# Shaping a minibinder for a PIN-family toxin

How can a small helical protein grip a surface where oily side chains lie beside charged ones? Burying hydrophobic groups generally favors association, but a charge shut away from water needs a partner. That is the problem posed by this site on a putative PIN-family toxin component of a toxin-antitoxin system from a Gemmatimonadota bacterium.

Target sequence, possibly a single domain: MSTDRVPRLVLDTNLFVGWIFRPQAPAPARILRDWSAGRLRVCTSPAVLREVRATLGRLPATALRRDVIFELLENPDVTEVLEEVADSGWRCADPEDDKFLHLALAAEADALLTSDRALLAVHDFPVPVLKSGQWLRESRRRTE

Starting binder, 79 residues: SLEILEAQLNSFRAFLDENPDITLDQLLEKLADFAEIFRNYFAQLEEDEEDAMSDEEVEAMLARIKKEVLAEFFRRKAQ

Computed backbone of the complex, before any changes:
Amino acid sequence: MSTDRVPRLVLDTNLFVGWIFRPQAPAPARILRDWSAGRLRVCTSPAVLREVRATLGRLPATALRRDVIFELLENPDVTEVLEEVADSGWRCADPEDDKFLHLALAAEADALLTSDRALLAVHDFPVPVLKSGQWLRESRRRTE
Amino acid sequence: SLEILEAQLNSFRAFLDENPDITLDQLLEKLADFAEIFRNYFAQLEEDEEDAMSDEEVEAMLARIKKEVLAEFFRRKAQ
Repeated sequence: MSTDRVPRLVLDTNLFVGWIFRPQAPAPARILRDWSAGRLRVCTSPAVLREVRATLGRLPATALRRDVIFELLENPDVTEVLEEVADSGWRCADPEDDKFLHLALAAEADALLTSDRALLAVHDFPVPVLKSGQWLRESRRRTE
Repeated sequence: SLEILEAQLNSFRAFLDENPDITLDQLLEKLADFAEIFRNYFAQLEEDEEDAMSDEEVEAMLARIKKEVLAEFFRRKAQ
């Protein structure tokens, strides 16, 4: 019964930047498609949302792609906002990215998706830290 | 690649359409913000990714984007 719940993911900001800069890249596009369909749930926090808004607001991204990302982030059917995220004590090489580690633990995420070397290098982190392509390959085996 | 270049130029054209009264200083600030994020993103791509670019290729693309966006900006102001 509990094994039928949708995956809970924390997404690094650069996944959205990738979808904007590389609209044909298959892994980010597939993640957004699964997210919009409700086949996965994204977990976020006010601190992460502030970073996403600041980063995407600095881009001349077309209103369509940026609007889609924010529509999904603001949709409680597919996105959960954790208002209080405790400092987990975990750190990565880039202190500005520590909030993703805190969030992944607080959300009890199934994975943190990133290509950031600082996050990927964290040893023994209890939540899998994966690139989007790796997660997609592993989730296909689990569901198919 | 040409697809990445075209996507960015289309984004800047739409941005200029939405901001017809933008000043040169404001546009240069937007271009600088874009360049910082663009560099950081492609620096994280693995070299075997389809769209991977060397630092030299990234700078060349940024220079071309800046040149074409400024040319379009000045063309619109000359109307």

All structures and outcomes here are computed, and only experiments could confirm them.

At the start, binder helix 1 lies against target F21 and P60. Helix 2 runs past target N14, V17, F21 and R58, and the loop after it reaches target R22 and K131. Mutations always refer to the binder. Each variant is made from, and compared with, the best design so far, called the template.

## 1. Is K30R/E46P predicted to bind better than the template?

No, it is on a par, and the template stays. In helix 2, binder K30 lies along target R58 and hydrogen-bonds to the backbone of target G57, whereas arginine only grazes that stretch. Proline in the loop gives up a salt bridge to target K131. Neither bond seems essential here.

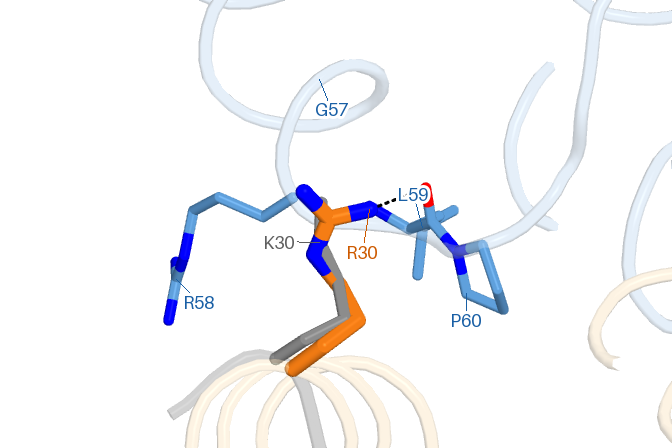
K30R beside target G57, R58, L59 and P60, with the old side chain gray, the new one orange and target residues blue. The close-ups each come from a single predicted structure, whose polar contacts are dashed; the text follows the consensus of the predictions, so the two can differ.

## 2. Is E49V/E50I a favorable change for predicted binding?

It is neutral and is not kept. Valine removes binder E49's salt bridge to target R22, and position 50 hardly reaches that arginine with either side chain. Binder D51 also pairs with it in the template, which may make one loop acid expendable.

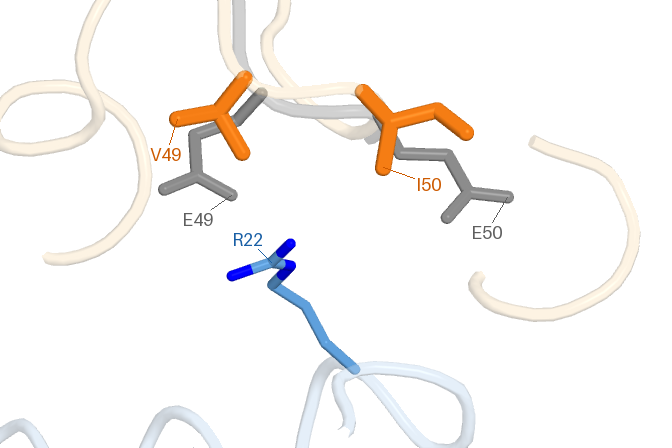
E49V and E50I near target R22.

## 3. Does I4V/Y41F/L45A enhance or reduce predicted affinity?

Neither, so the template stands. Phenylalanine at binder 41 loses the hydrogen bond to target R22 but still covers target N14, V17, G18, F21 and R22, suggesting that the ring matters more than the hydroxyl. Alanine at 45 no longer rests on target R22, while position 4 remains peripheral.

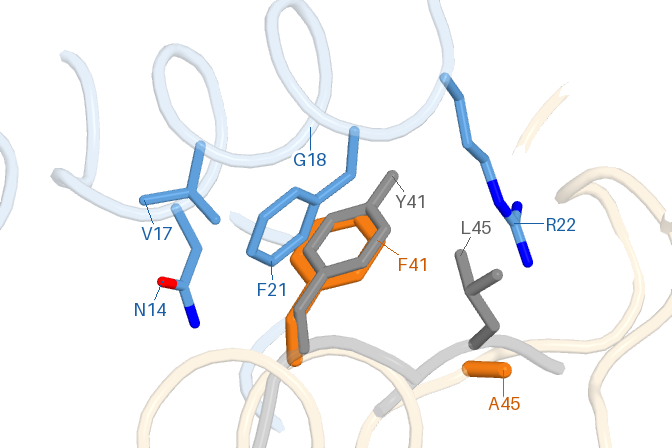
Y41F and L45A with target N14, V17, G18, F21 and R22.

## 4. What binding outcome is expected from A7D/F15Y?

Probably improved binding, and this variant becomes the template. In helix 1, binder A7 has no lasting contact, but aspartate forms a salt bridge with target R65. Tyrosine at 15 keeps an aromatic face against target P60. The new charge pair is a plausible explanation, though neither mutation is tested alone.

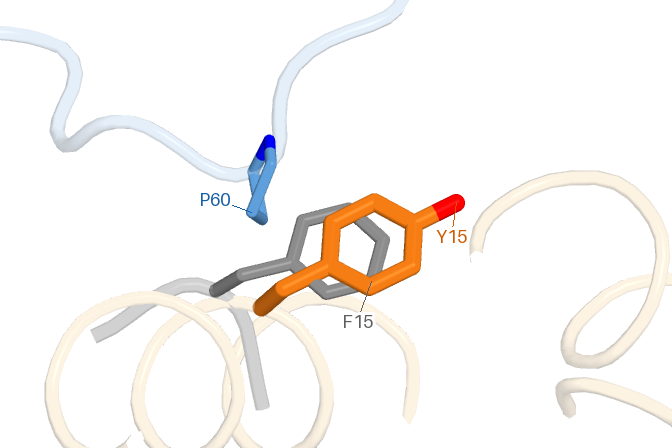
F15Y against target P60.

## 5. How does K30F/I37W affect predicted binding?

Very negatively, and it is discarded. In the template, binder K30 hydrogen-bonds to the backbone of target G57, R58 and L59, and binder I37 nestles among target V17, F21, T55, R58 and L59. The variant cannot be placed reliably on the target. Phenylalanine's ring cannot donate those bonds, and tryptophan may overfill the hollow.

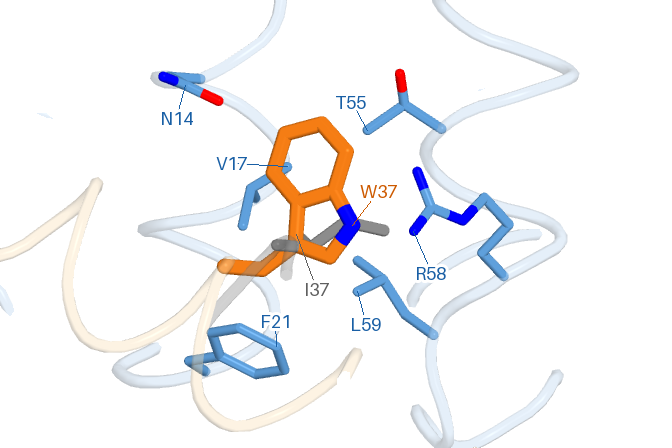
I37W with target N14, V17, F21, T55, R58 and L59.

## 6. Is D7Q/F12W/F38D expected to outperform the template?

No, it falls far short and is dropped. No trustworthy binding arrangement emerges. The mutations remove the charge that pairs with target R65, enlarge the ring on target P60, and replace a ring on target F21 with an acid. Burying that acid could be costly, but the three effects cannot be separated.

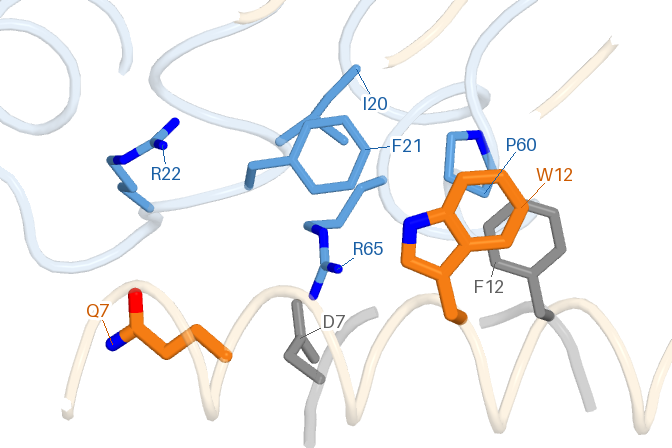
D7Q and F12W with target I20, F21, R22, P60 and R65.

## 7. Does I37M/Q44D/D51E improve on the template's predicted binding?

No, binding is predicted to decline sharply, so the template remains. Methionine reaches the same target residues as isoleucine, and glutamate keeps the salt bridge to target R22. The clearest loss is at binder 44, where glutamine hydrogen-bonds to target N14 and touches target S115 and D116. Aspartate loses these contacts and may be repelled by that acidic neighbor.

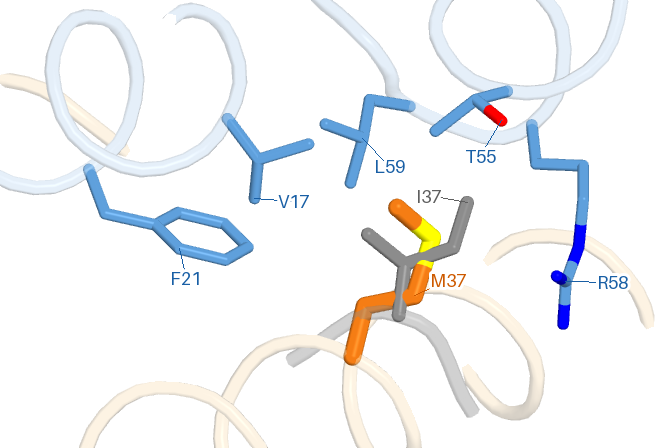
I37M among target V17, F21, T55, R58 and L59.

## 8. Would S11L/N40S be favorable in the modelled complex?

Yes, and it becomes the new template. Binder S11 touches target P60, while leucine spans both target I20 and P60. Position 40 only brushes target N14 before and after. Binder Q8 regains a hydrogen bond to the backbone of target F21, although binder D7 loses its salt bridge. Fuller hydrophobic packing is a likely, but not isolated, cause.

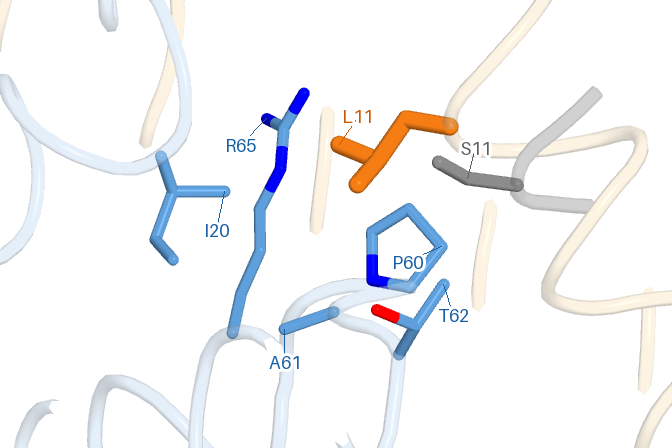
S11L with target I20, P60, A61, T62 and R65.

## 9. Is Y15I/E18Q predicted to raise affinity, lower it or leave it alone?

To lower it, and the variant is set aside. Isoleucine still meets target P60 but lacks the flat aromatic face that often suits proline. Glutamine loses binder E18's hydrogen bond to the backbone of target A63. Binder L11 also slips off target I20, hinting that helix 1 sits less snugly.

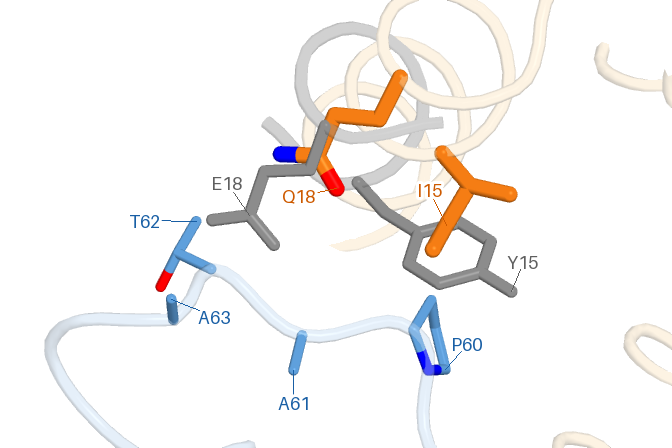
Y15I and E18Q near target P60, A61, T62 and A63.

## 10. What should we expect of L11A/D33W?

Probably much weaker binding, so neither mutation is kept. Alanine at binder 11 touches target A61 instead of bridging target I20 and P60. In helix 2, tryptophan lies against target R58 but cannot replace aspartate's salt bridge, and binder E36 loses its bridge to that arginine too. Both hydrophobic packing and charge pairing suffer.

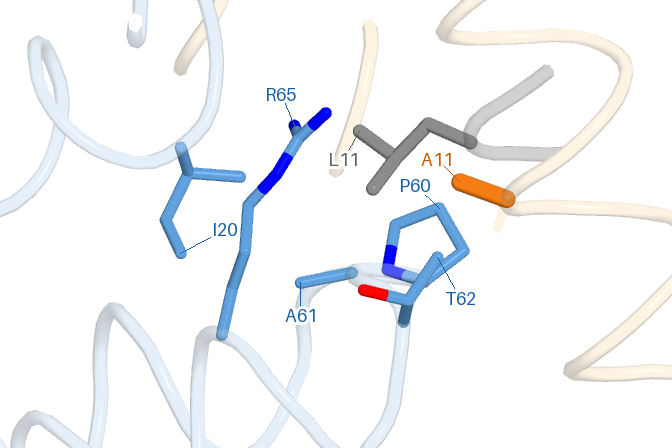
L11A with target I20, P60, A61, T62 and R65.

## 11. What does L11W/K30V/D51Y do to computed binding?

It weakens it greatly, leaving the template in place. Tryptophan at 11 reaches target I20, T62 and A63 but leaves target P60, and binder Q8 and F34 lose contacts, as though the bulk displaces the helices. Valine at 30 loses the hydrogen bond to target G57, and tyrosine at 51 forfeits the salt bridge to target R22.

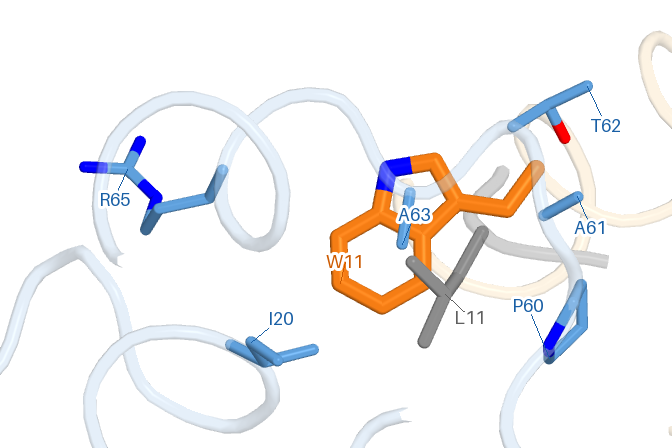
L11W with target I20, P60, A61, T62, A63 and R65.

## 12. Does F12W/A14D/D48S outperform the template in the prediction?

Yes, and all three mutations are carried forward. Tryptophan offers target P60 a broader ring. Aspartate at 14 gives up alanine's packing on target T62, and loop position 48 stays clear of the target. Binder D7 now pairs with target R22 and binder E49 with target K131, while binder Y41 and F42 release that arginine. No single mutation can be credited, but tryptophan at 12, also present in variant 6, is evidently tolerable.

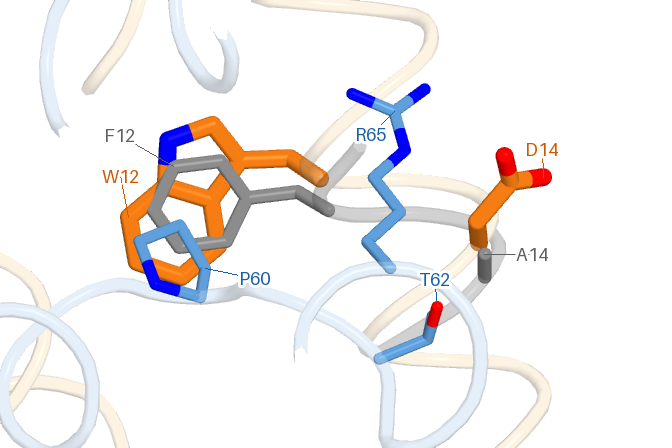
F12W and A14D with target P60, T62 and R65.

## 13. Is modelled binding any better with Q8N/E47A?

No, it is about level, and the template is unchanged. The shorter asparagine preserves binder Q8's hydrogen bond to the backbone of target F21, though not its packing there, so an amide may be enough. Loop position 47 makes no steady contact either way.

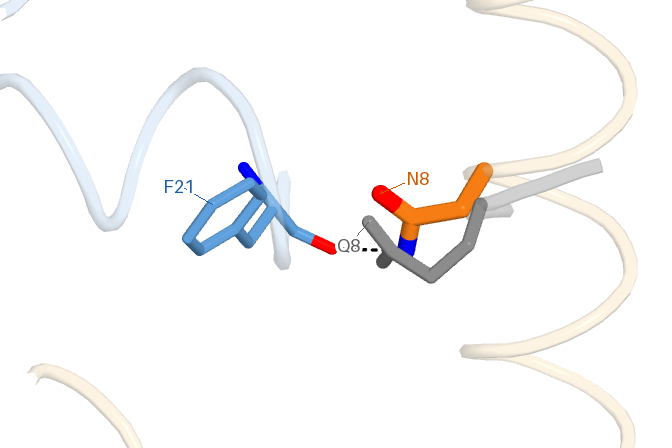
Q8N beside target F21.

## 14. Does the prediction favor D14S/E36D?

No, the change is unfavorable and is rejected. Position 14 remains at the fringe near target T62, and the shorter acid at 36 still pairs with target R58. The contacts do not explain the decline.

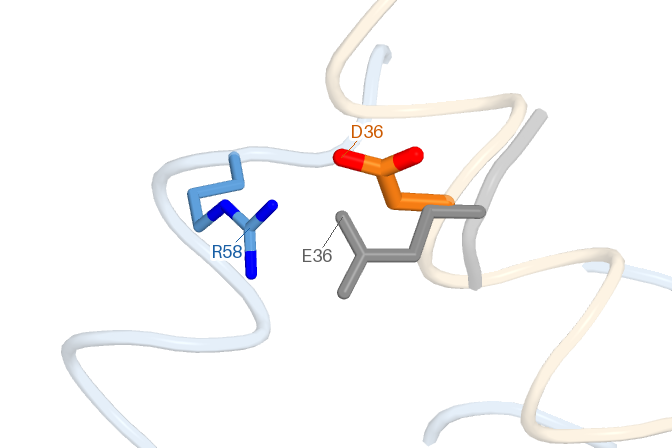
E36D beside target R58.

## 15. Is E29K/D51G expected to enhance affinity, reduce it or be neutral?

To reduce it, so the template holds. Binder 29 has no stable target contact with either charge. Glycine at 51 removes both packing and a salt bridge with target R22, and binder D7's bridge to it also disappears. The pair makes the binder less negative, which may suit this arginine-rich site poorly.

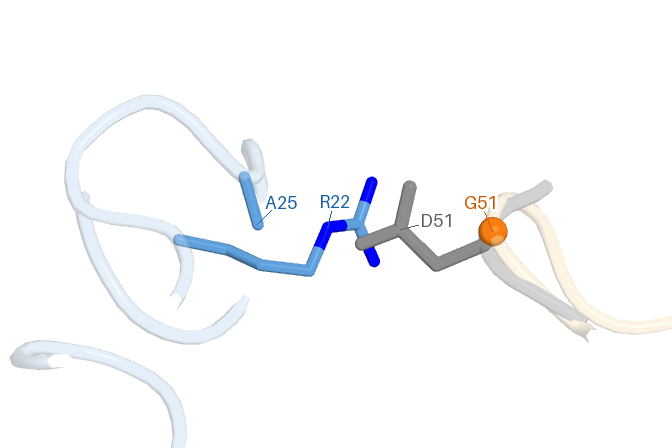
D51G near target R22 and A25.

## 16. What is the predicted outcome of W12F/D33Y?

Probably greatly diminished binding, and it is not retained. Phenylalanine still rests on target P60. Tyrosine lies against target R58 and L59, but both binder 33 and E36 lose their salt bridges to that arginine, as in variant 10. Since earlier templates manage with phenylalanine at 12, the lost charge is the stronger suspect.

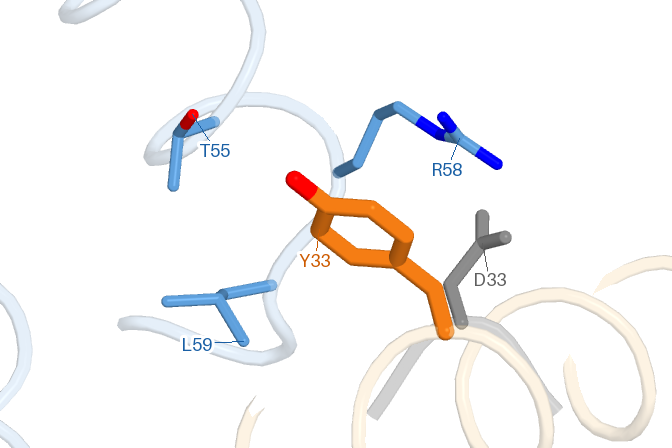
D33Y with target T55, R58 and L59.

## 17. How is modelled binding affected by Y15E/Y41L?

It suffers badly, and the template stays. Glutamate at 15 keeps contact with target P60 and adds a hydrogen bond to the backbone of target A61. Leucine at 41 loses target V17, and binder K30 loses backbone hydrogen bonds. Both mutations remove rings, and the new bond apparently cannot compensate.

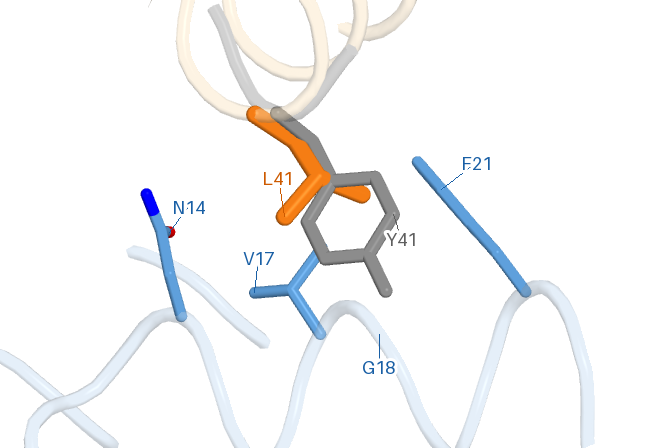
Y41L with target N14, V17, G18 and F21.

## 18. Is D33Q/I37L/L45N predicted to outperform the template?

No, it underperforms by a wide margin and is discarded. Glutamine touches target R58 without a salt bridge. Leucine, though an isomer of isoleucine, loses target V17 and F21, suggesting that shape matters at 37. Asparagine at 45 only skims target S115, and new loop contacts with target R117, K131 and S132 do not rescue the variant.

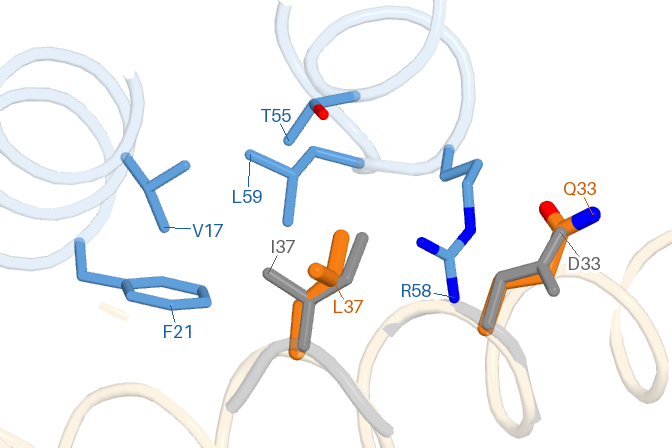
I37L and D33Q with target V17, F21, T55, R58 and L59.

## What this target wants from a binder

The best design is variant 12, carrying A7D/S11L/F12W/A14D/F15Y/N40S/D48S. Its modelled interface is confident, and it is predicted to bind far better than the start.

Final sequence: SLEILEDQLNLWRDYLDENPDITLDQLLEKLADFAEIFRSYFAQLEESEEDAMSDEEVEAMLARIKKEVLAEFFRRKAQ

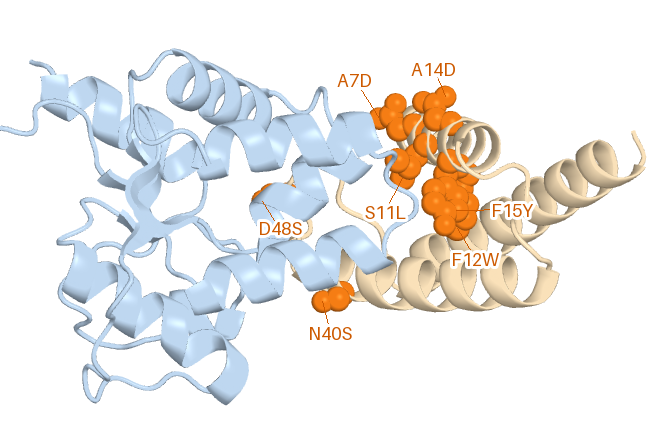
The whole final complex, with the target pale blue, the binder pale orange and side chains that differ from the start as orange spheres.

The predictions favor a closely fitted hydrophobic center, although mutations come in groups and each positional preference is an inference. In helix 1, that means leucine at 11 spanning target I20 and P60, with aromatic rings at 12 and 15 against that proline. In helix 2, it means binder F34 and F38 on target F21, isoleucine at 37, and a ring at 41 over target V17 and G18.

Around this center, they favor acids at binder 33 and 36 for target R58, and at 7 and 51 for target R22. Lysine at 30 and an amide at 8 supply backbone hydrogen bonds, while glutamine at 44 meets target N14. Binder positions 45 to 50 appear more forgiving.

The changes to avoid are those found in variants with weaker predicted binding: removing the acid at 33 or 51, replacing isoleucine at 37, putting alanine or tryptophan at 11, making 30 hydrophobic, placing an acid at 38 or 44, and giving up the ring at 15 or 41.